# Side-chain replacements in a minibinder for NrdR

The target is the transcriptional repressor NrdR from Escherichia fergusonii.

Target sequence: MHCPFCFAVDTKVIDSRLVGEGSSVRRRRQCLVCNERFTTFEVAELVMPRVVKSNDVREPFNEEKLRSGMLRALEKRPVSSDDVEMAISHIKSQLRATGEREVPSKMIGNLVMEQLKKLDKVAYIRFASVYRSFEDIKEFGEEIARLED

Starting binder sequence: SDAYKRALFLLFFDIVAENVDSMSPKSRRKMERLLRKGYRGLREGAPIKDLEKLFRKAERVKKKAFSKYMNPDADDD

All structures and outcomes here are computed predictions, and none has been measured.

## 1. K62T

Binder Lys62, in helix 3, rests against target Ser129 and hydrogen-bonds to its backbone. With K62T applied, predicted binding is reduced. The variant has no reliable placement on the target, perhaps because threonine is too short to reach this surface. The starting sequence remains the working design.

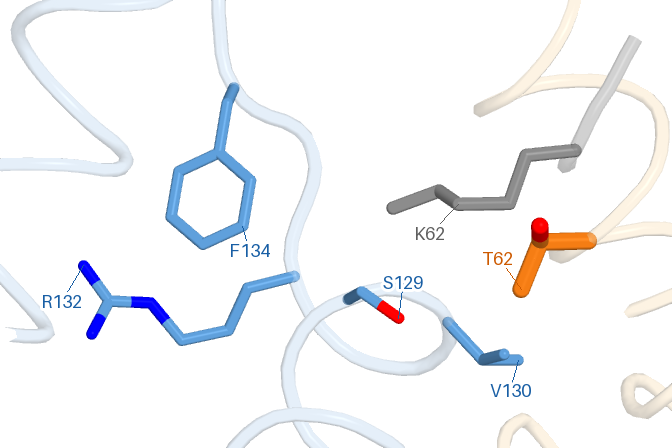
K62T near target Ser129, Val130 and Phe134, with the old side chain gray, the new one orange and target residues blue. Here and below, any dashes link polar atoms that lie close in one sampled model; the text counts only contacts that most of the models share.

## 2. N19Q+E52Y+K63N+D76E

Binder Asn19 touches target Arg126, Glu52 meets Asp136 and Ile137, Lys63 grazes Ser133, and Asp76 pairs with Lys65. The variant is predicted to be affinity-preserving and is not kept.

Gln19 still meets target Arg126, Tyr52 hydrogen-bonds to the Glu135 backbone, Asn63 bonds to Ser133, and Glu76 has no lasting partner. Gains and losses may cancel.

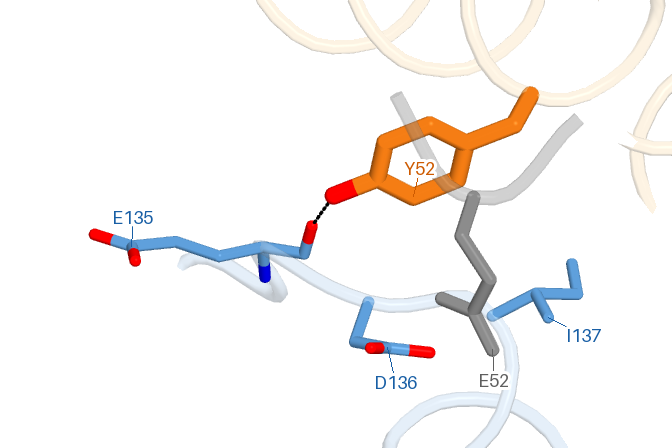
E52Y beside target Glu135, Asp136 and Ile137.

## 3. E52M

Binder Glu52 lies against target Asp136 and Ile137, hydrogen-bonding to the latter's backbone. Given E52M, modelled binding drops, and the replacement is discarded. No dependable complex emerges. Glutamate and tyrosine both bond to this stretch of target backbone, so methionine may lack a useful polar group.

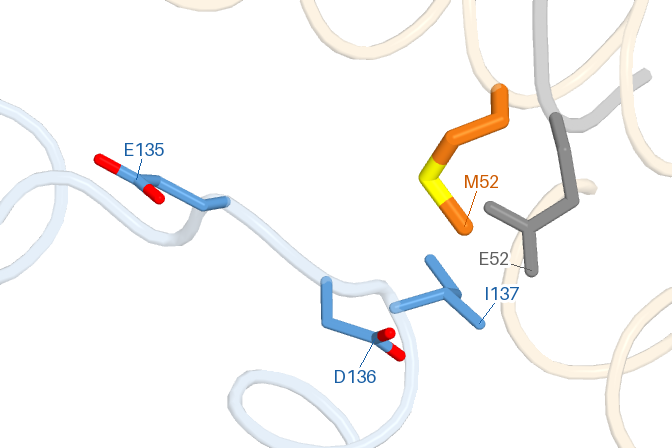
E52M beside target Glu135, Asp136 and Ile137.

## 4. E52N+K62A+S67H+M70F

Along binder helix 3, Glu52 meets target Asp136 and Ile137, Lys62 meets Ser129, Ser67 grazes Val130, and Met70 touches Arg72 and Val130. With all four replaced, binding is expected to weaken, so the working design stands. The binder's placement is uncertain, and no single replacement can be blamed.

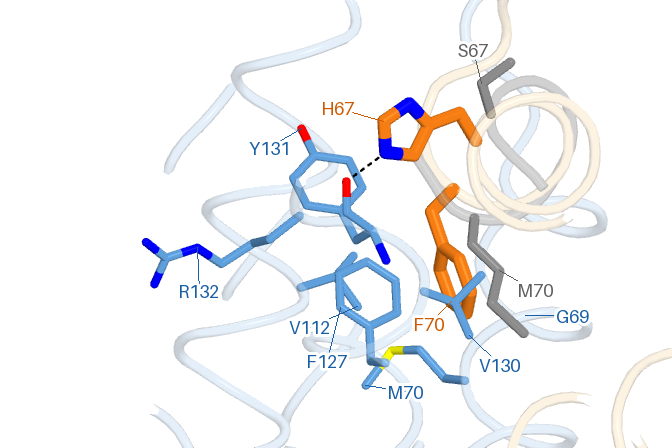
M70F and S67H near target Gly69, Phe127 and Val130, with the old binder overlaid on the new pose.

## 5. D76E

Asp76, in the binder's tail, forms a salt bridge with target Lys65 but sits near the target's acidic Glu59. D76E is computed to be affinity-preserving and is not adopted. Glu76 makes no persistent contact, so an attraction and a repulsion may disappear together.

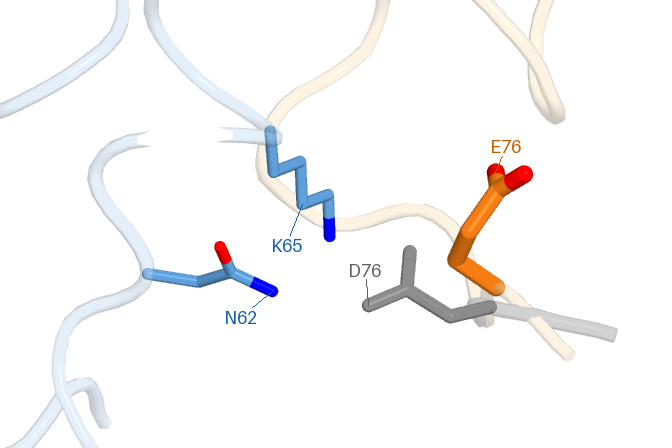
D76E near target Asn62 and Lys65.

## 6. E59V

Binder Glu59, in helix 3, lies against target Phe134. Given E59V, predicted binding rises sharply, and this variant becomes the working design.

Val59 only brushes target Ser129 and Phe134, while binder Leu8 gains target Phe140 and binder Glu18 gains Lys76 and Arg126. Burying a carboxylate is costly, so a compact, uncharged residue may let the helices settle better.

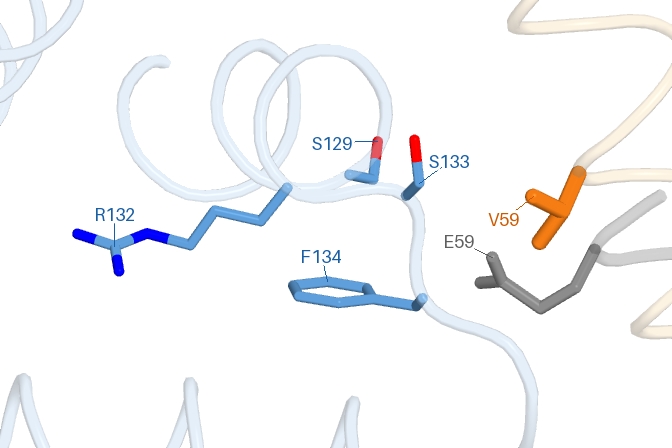
E59V near target Ser129, Ser133 and Phe134.

## 7. F12M+N19Q+V59L+P72F

Binder Phe12 touches target Phe140, and Asn19 meets Arg72, Glu75 and Arg126. Binder Val59 brushes target Phe134, and Pro72 rests on Ser105, Ile108, Gly109 and Tyr131. With these replacements applied, modelled binding is greatly reduced, and they are set aside.

Binder Phe72 reaches a broader hydrophobic patch and Leu59 presses on target Phe134 and Glu135, but Gln19 lacks the old hydrogen bonds and Ile15 loses packing. Leucine may be too bulky, though it is not tested alone.

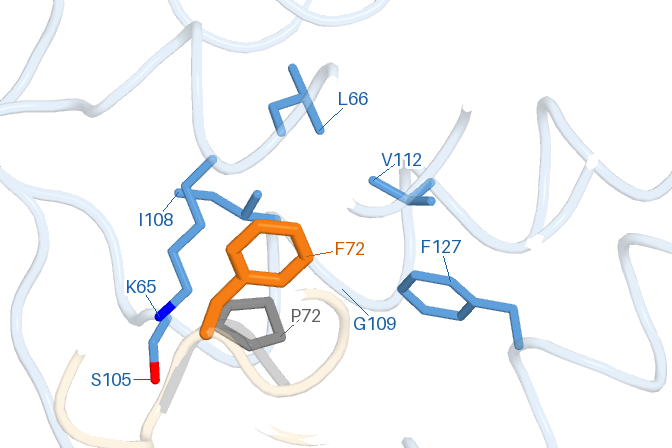
P72F among target Leu66, Ile108, Val112 and Phe127.

## 8. F55L

Binder Phe55, in helix 3, nestles among target Phe134, Asp136, Ile137 and Phe140. F55L is predicted to be strongly affinity-lowering and is dropped. The model finds no convincing bound arrangement. Leucine is also hydrophobic, so the ring's size and flat shape probably matter.

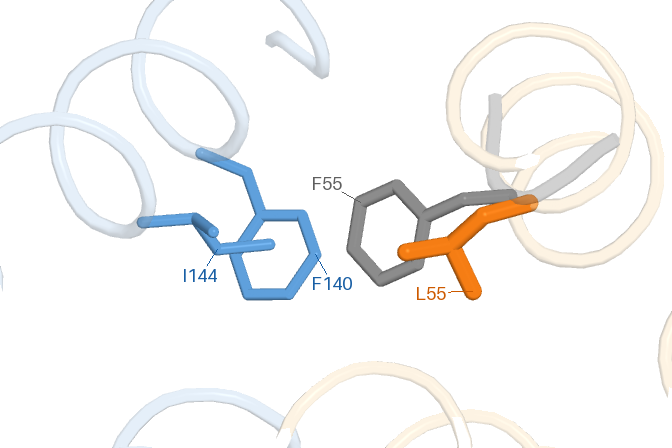
F55L with target Phe140 and Ile144, the old binder overlaid on the new pose.

## 9. D73W

Asp73, in the binder's tail, touches target Lys53 and hydrogen-bonds to Ser54 and Ser105. Given D73W, computed binding drops steeply, so aspartate stays.

Trp73 spreads over target Val51, Leu66, Ile108 and their neighbors but abandons Ser54, while binder helix 1 loses packing. The added surface apparently cannot replace a well-placed polar anchor.

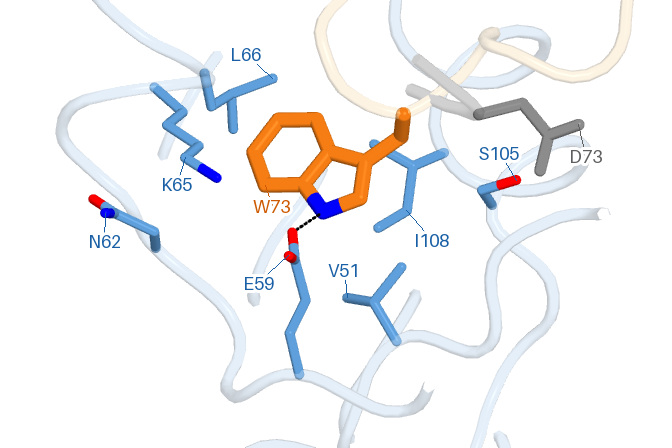
D73W among target Val51, Glu59, Leu66 and Ser105.

## 10. F55E+R56Y+P72R+A74D

Binder Phe55 and Pro72 cover the patches around target Phe140 and Ile108, Arg56 grazes Glu135, and the Ala74 backbone bonds to Lys53 and Lys65. With all four replaced, binding is expected to be much weaker, and the variant is rejected. No trustworthy placement results, plausibly because new charges face hydrophobic surfaces.

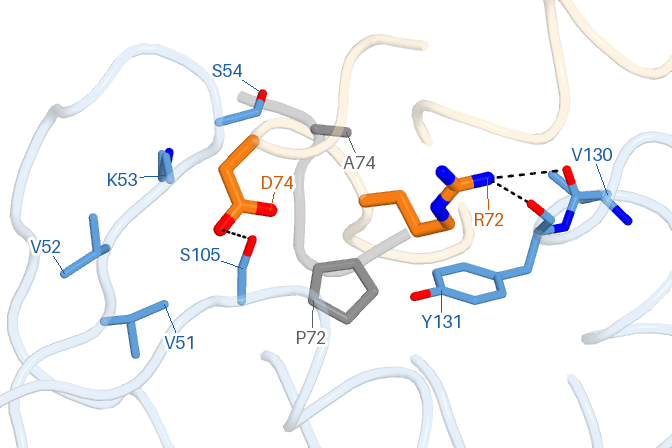
P72R and A74D near target Lys53, Ser105 and Tyr131.

## 11. K5E+L8T+F55V+K68Y

Binder Lys5, Leu8 and Phe55 surround target Ile137, the latter two also touching Phe140, while binder Lys68 skims target Lys65. The variant is modelled as strongly affinity-lowering and is not kept. Its bound geometry is unresolved. Shrinking Leu8 and Phe55 probably weakens the hydrophobic cluster, although individual effects cannot be separated.

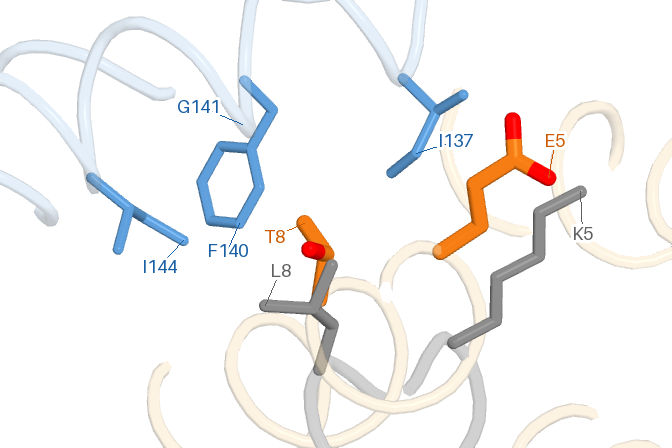
L8T and K5E near target Ile137, Phe140 and Gly141.

## 12. S67L

Binder Ser67, in helix 3, hardly reaches target Val130. Given S67L, predicted binding falls sharply, and serine is retained. Leu67 makes the same marginal contact, while binder Ile15 loses target Val122 and Arg126. The local contacts do not explain so large a loss.

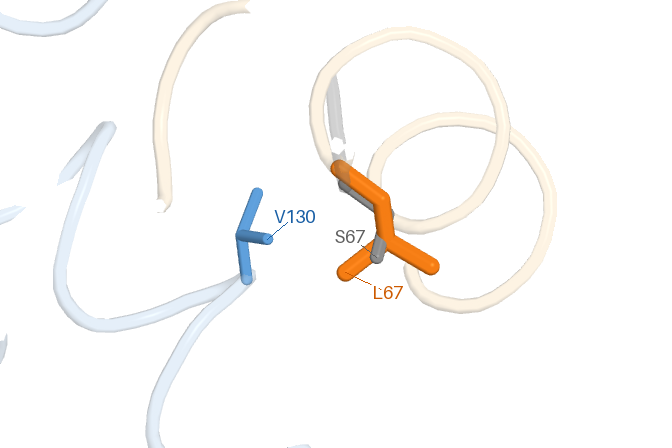
S67L beside target Val130.

## 13. F12M+N19Q+K62Y+P72F

Binder Phe12 touches target Phe140, Asn19 bonds to Arg72 and Glu75, Lys62 meets Ser129 and Val130, and Pro72 lies by Ile108. With these replacements applied, predicted binding is enhanced, and all four join E59V in the working design.

Met12 keeps target Phe140, Gln19 hydrogen-bonds to Glu75, Arg126 and the Arg72 backbone, and Tyr62 lies on Arg126 and Val130. Binder Phe72 reaches target Leu66, Val112 and Phe127. Variant 7 differs only in having Leu59 and Lys62, so the contrast traces to one or both of those positions.

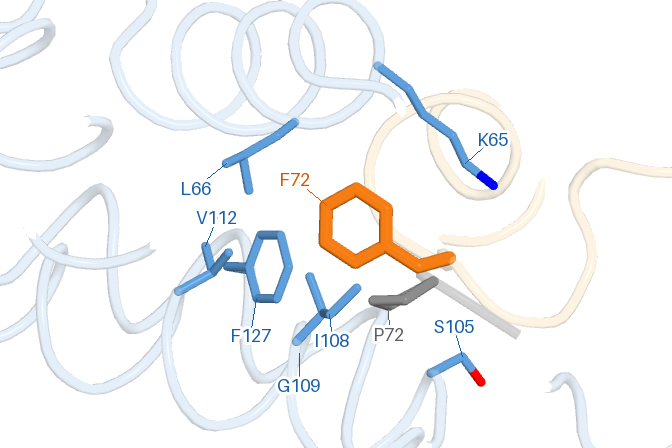
P72F among target Lys65, Leu66, Val112 and Phe127.

## 14. Y69D

Binder Tyr69, late in helix 3, leans on target Arg72 and hydrogen-bonds to it. Y69D is computed to be slightly affinity-enhancing and is carried forward. Asp69 forms a salt bridge with that arginine, and binder Met70 gains target Gly69. Charge pairing is the likely benefit.

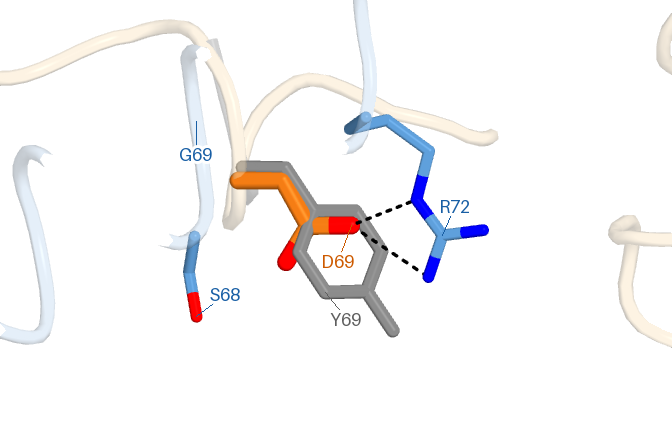
Y69D beside target Ser68, Gly69 and Arg72.

## 15. F72P

Binder Phe72 contacts target Lys65, Leu66, Ile108, Val112 and Phe127. Given the reversion F72P, modelled binding stays level, and phenylalanine remains.

Proline touches target Ile108, Phe127 and Tyr131, and its backbone bonds to Lys65. Either residue seems adequate, suggesting that the ring contributes little to the gain in variant 13.

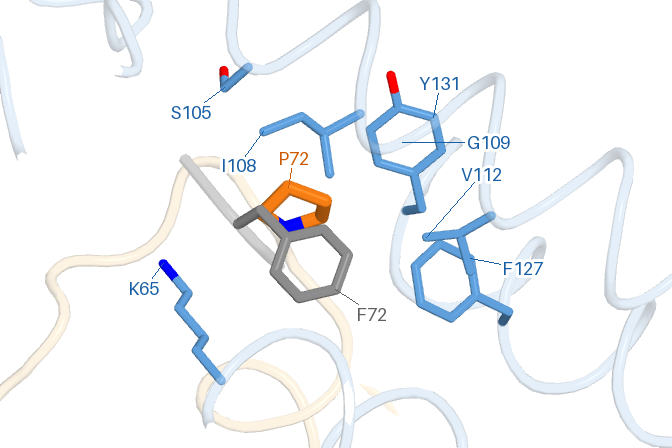
F72P near target Lys65, Ile108, Phe127 and Tyr131.

## 16. Q19E

Binder Gln19, in helix 1, hydrogen-bonds to target Glu75, Arg126 and the Arg72 backbone. With Q19E applied, expected binding is greatly reduced, so glutamine stays.

Glu19 forms a salt bridge with target Arg126 but loses the other partners. An amide can donate hydrogen bonds and a carboxylate cannot, which probably explains the loss, along with repulsion from target Glu75.

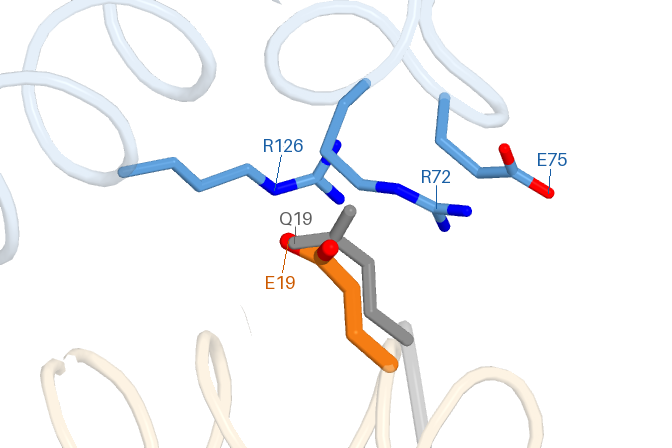
Q19E among target Arg72, Glu75 and Arg126.

## 17. M12V

Binder Met12, in helix 1, rests on target Phe140. M12V is predicted to be affinity-preserving and is not adopted. Valine reaches the same ring, as phenylalanine and methionine do, so this position seems to accept several hydrophobic shapes.

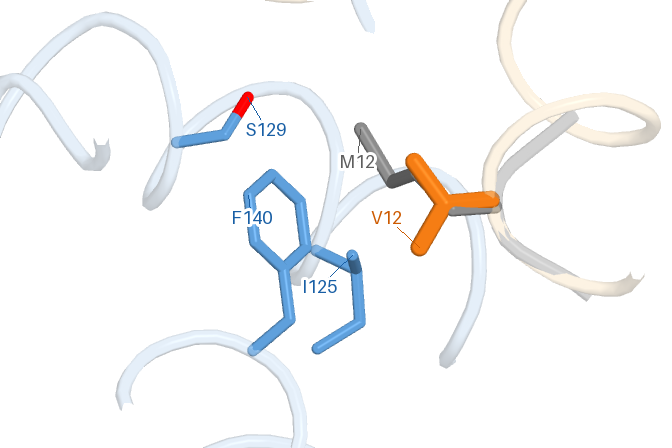
M12V near target Ile125, Ser129 and Phe140.

## 18. A74W

Binder Ala74 hydrogen-bonds through its backbone to target Lys53 and Lys65. Given A74W, computed binding drops, and alanine is kept. Trp74 preserves those bonds and adds contacts including target Val51, Asn62 and Ile108. These do not explain the decline, though the bulk may strain the tail.

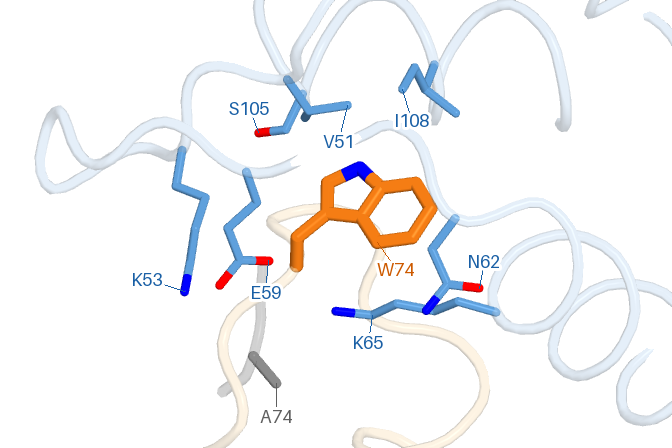
A74W near target Val51, Lys53 and Lys65, with the old binder overlaid on the new pose.

## 19. F66N

Binder Phe66, in helix 3, lies against target Arg72. With F66N applied, predicted binding is slightly reduced, leaving the working design unchanged. Asn66 hydrogen-bonds to that arginine, but binder Asp69 loses its salt bridge to it, possibly a poor exchange.

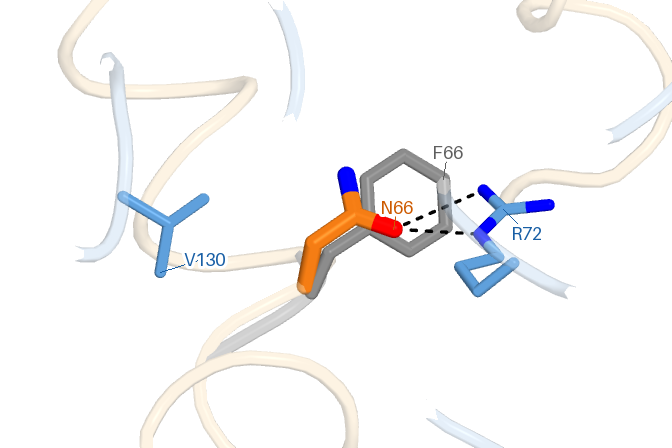
F66N beside target Arg72 and Val130.

## What the predictions favor

The best design is variant 14, carrying F12M+N19Q+E59V+K62Y+Y69D+P72F. It is predicted to bind far better than the start, with a confidently modelled interface.

Final sequence: SDAYKRALFLLMFDIVAEQVDSMSPKSRRKMERLLRKGYRGLREGAPIKDLEKLFRKAVRVYKKAFSKDMNFDADDD

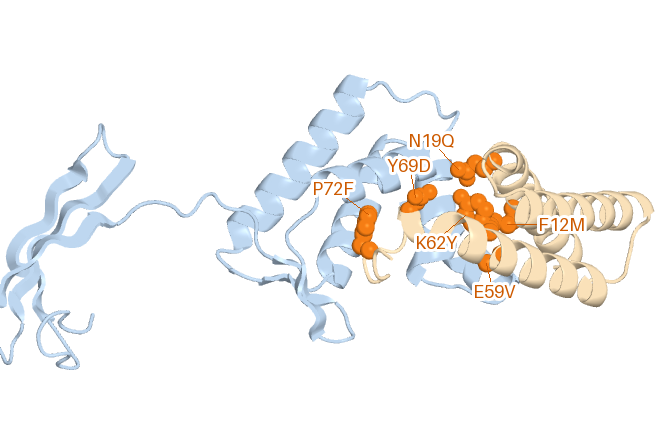
The final complex, with the target pale blue, the binder pale orange and side chains that differ from the start as orange spheres.

The predictions favor hydrophobic cover over target Ile137 and Phe140, supplied by binder Leu8, Phe9, Leu11, an adaptable nonpolar residue at 12 and especially aromatic Phe55. Compact valine at binder position 59 gives the clearest single gain. Binder Ile15, Tyr62, Met70 and either phenylalanine or proline at 72 extend the packing.

The favored polar contacts are specific: a neutral amide at binder position 19 between target Glu75 and Arg126, and binder Asp73 against target Ser54 and Ser105. Binder Asp69 and Phe66 are mildly preferred beside target Arg72.

The predictions argue against an acid at binder position 19 or 59, a smaller residue at 55 or 62, methionine at 52, leucine at 67, and tryptophan at 73 or 74, even where the larger side chain touches more of the target.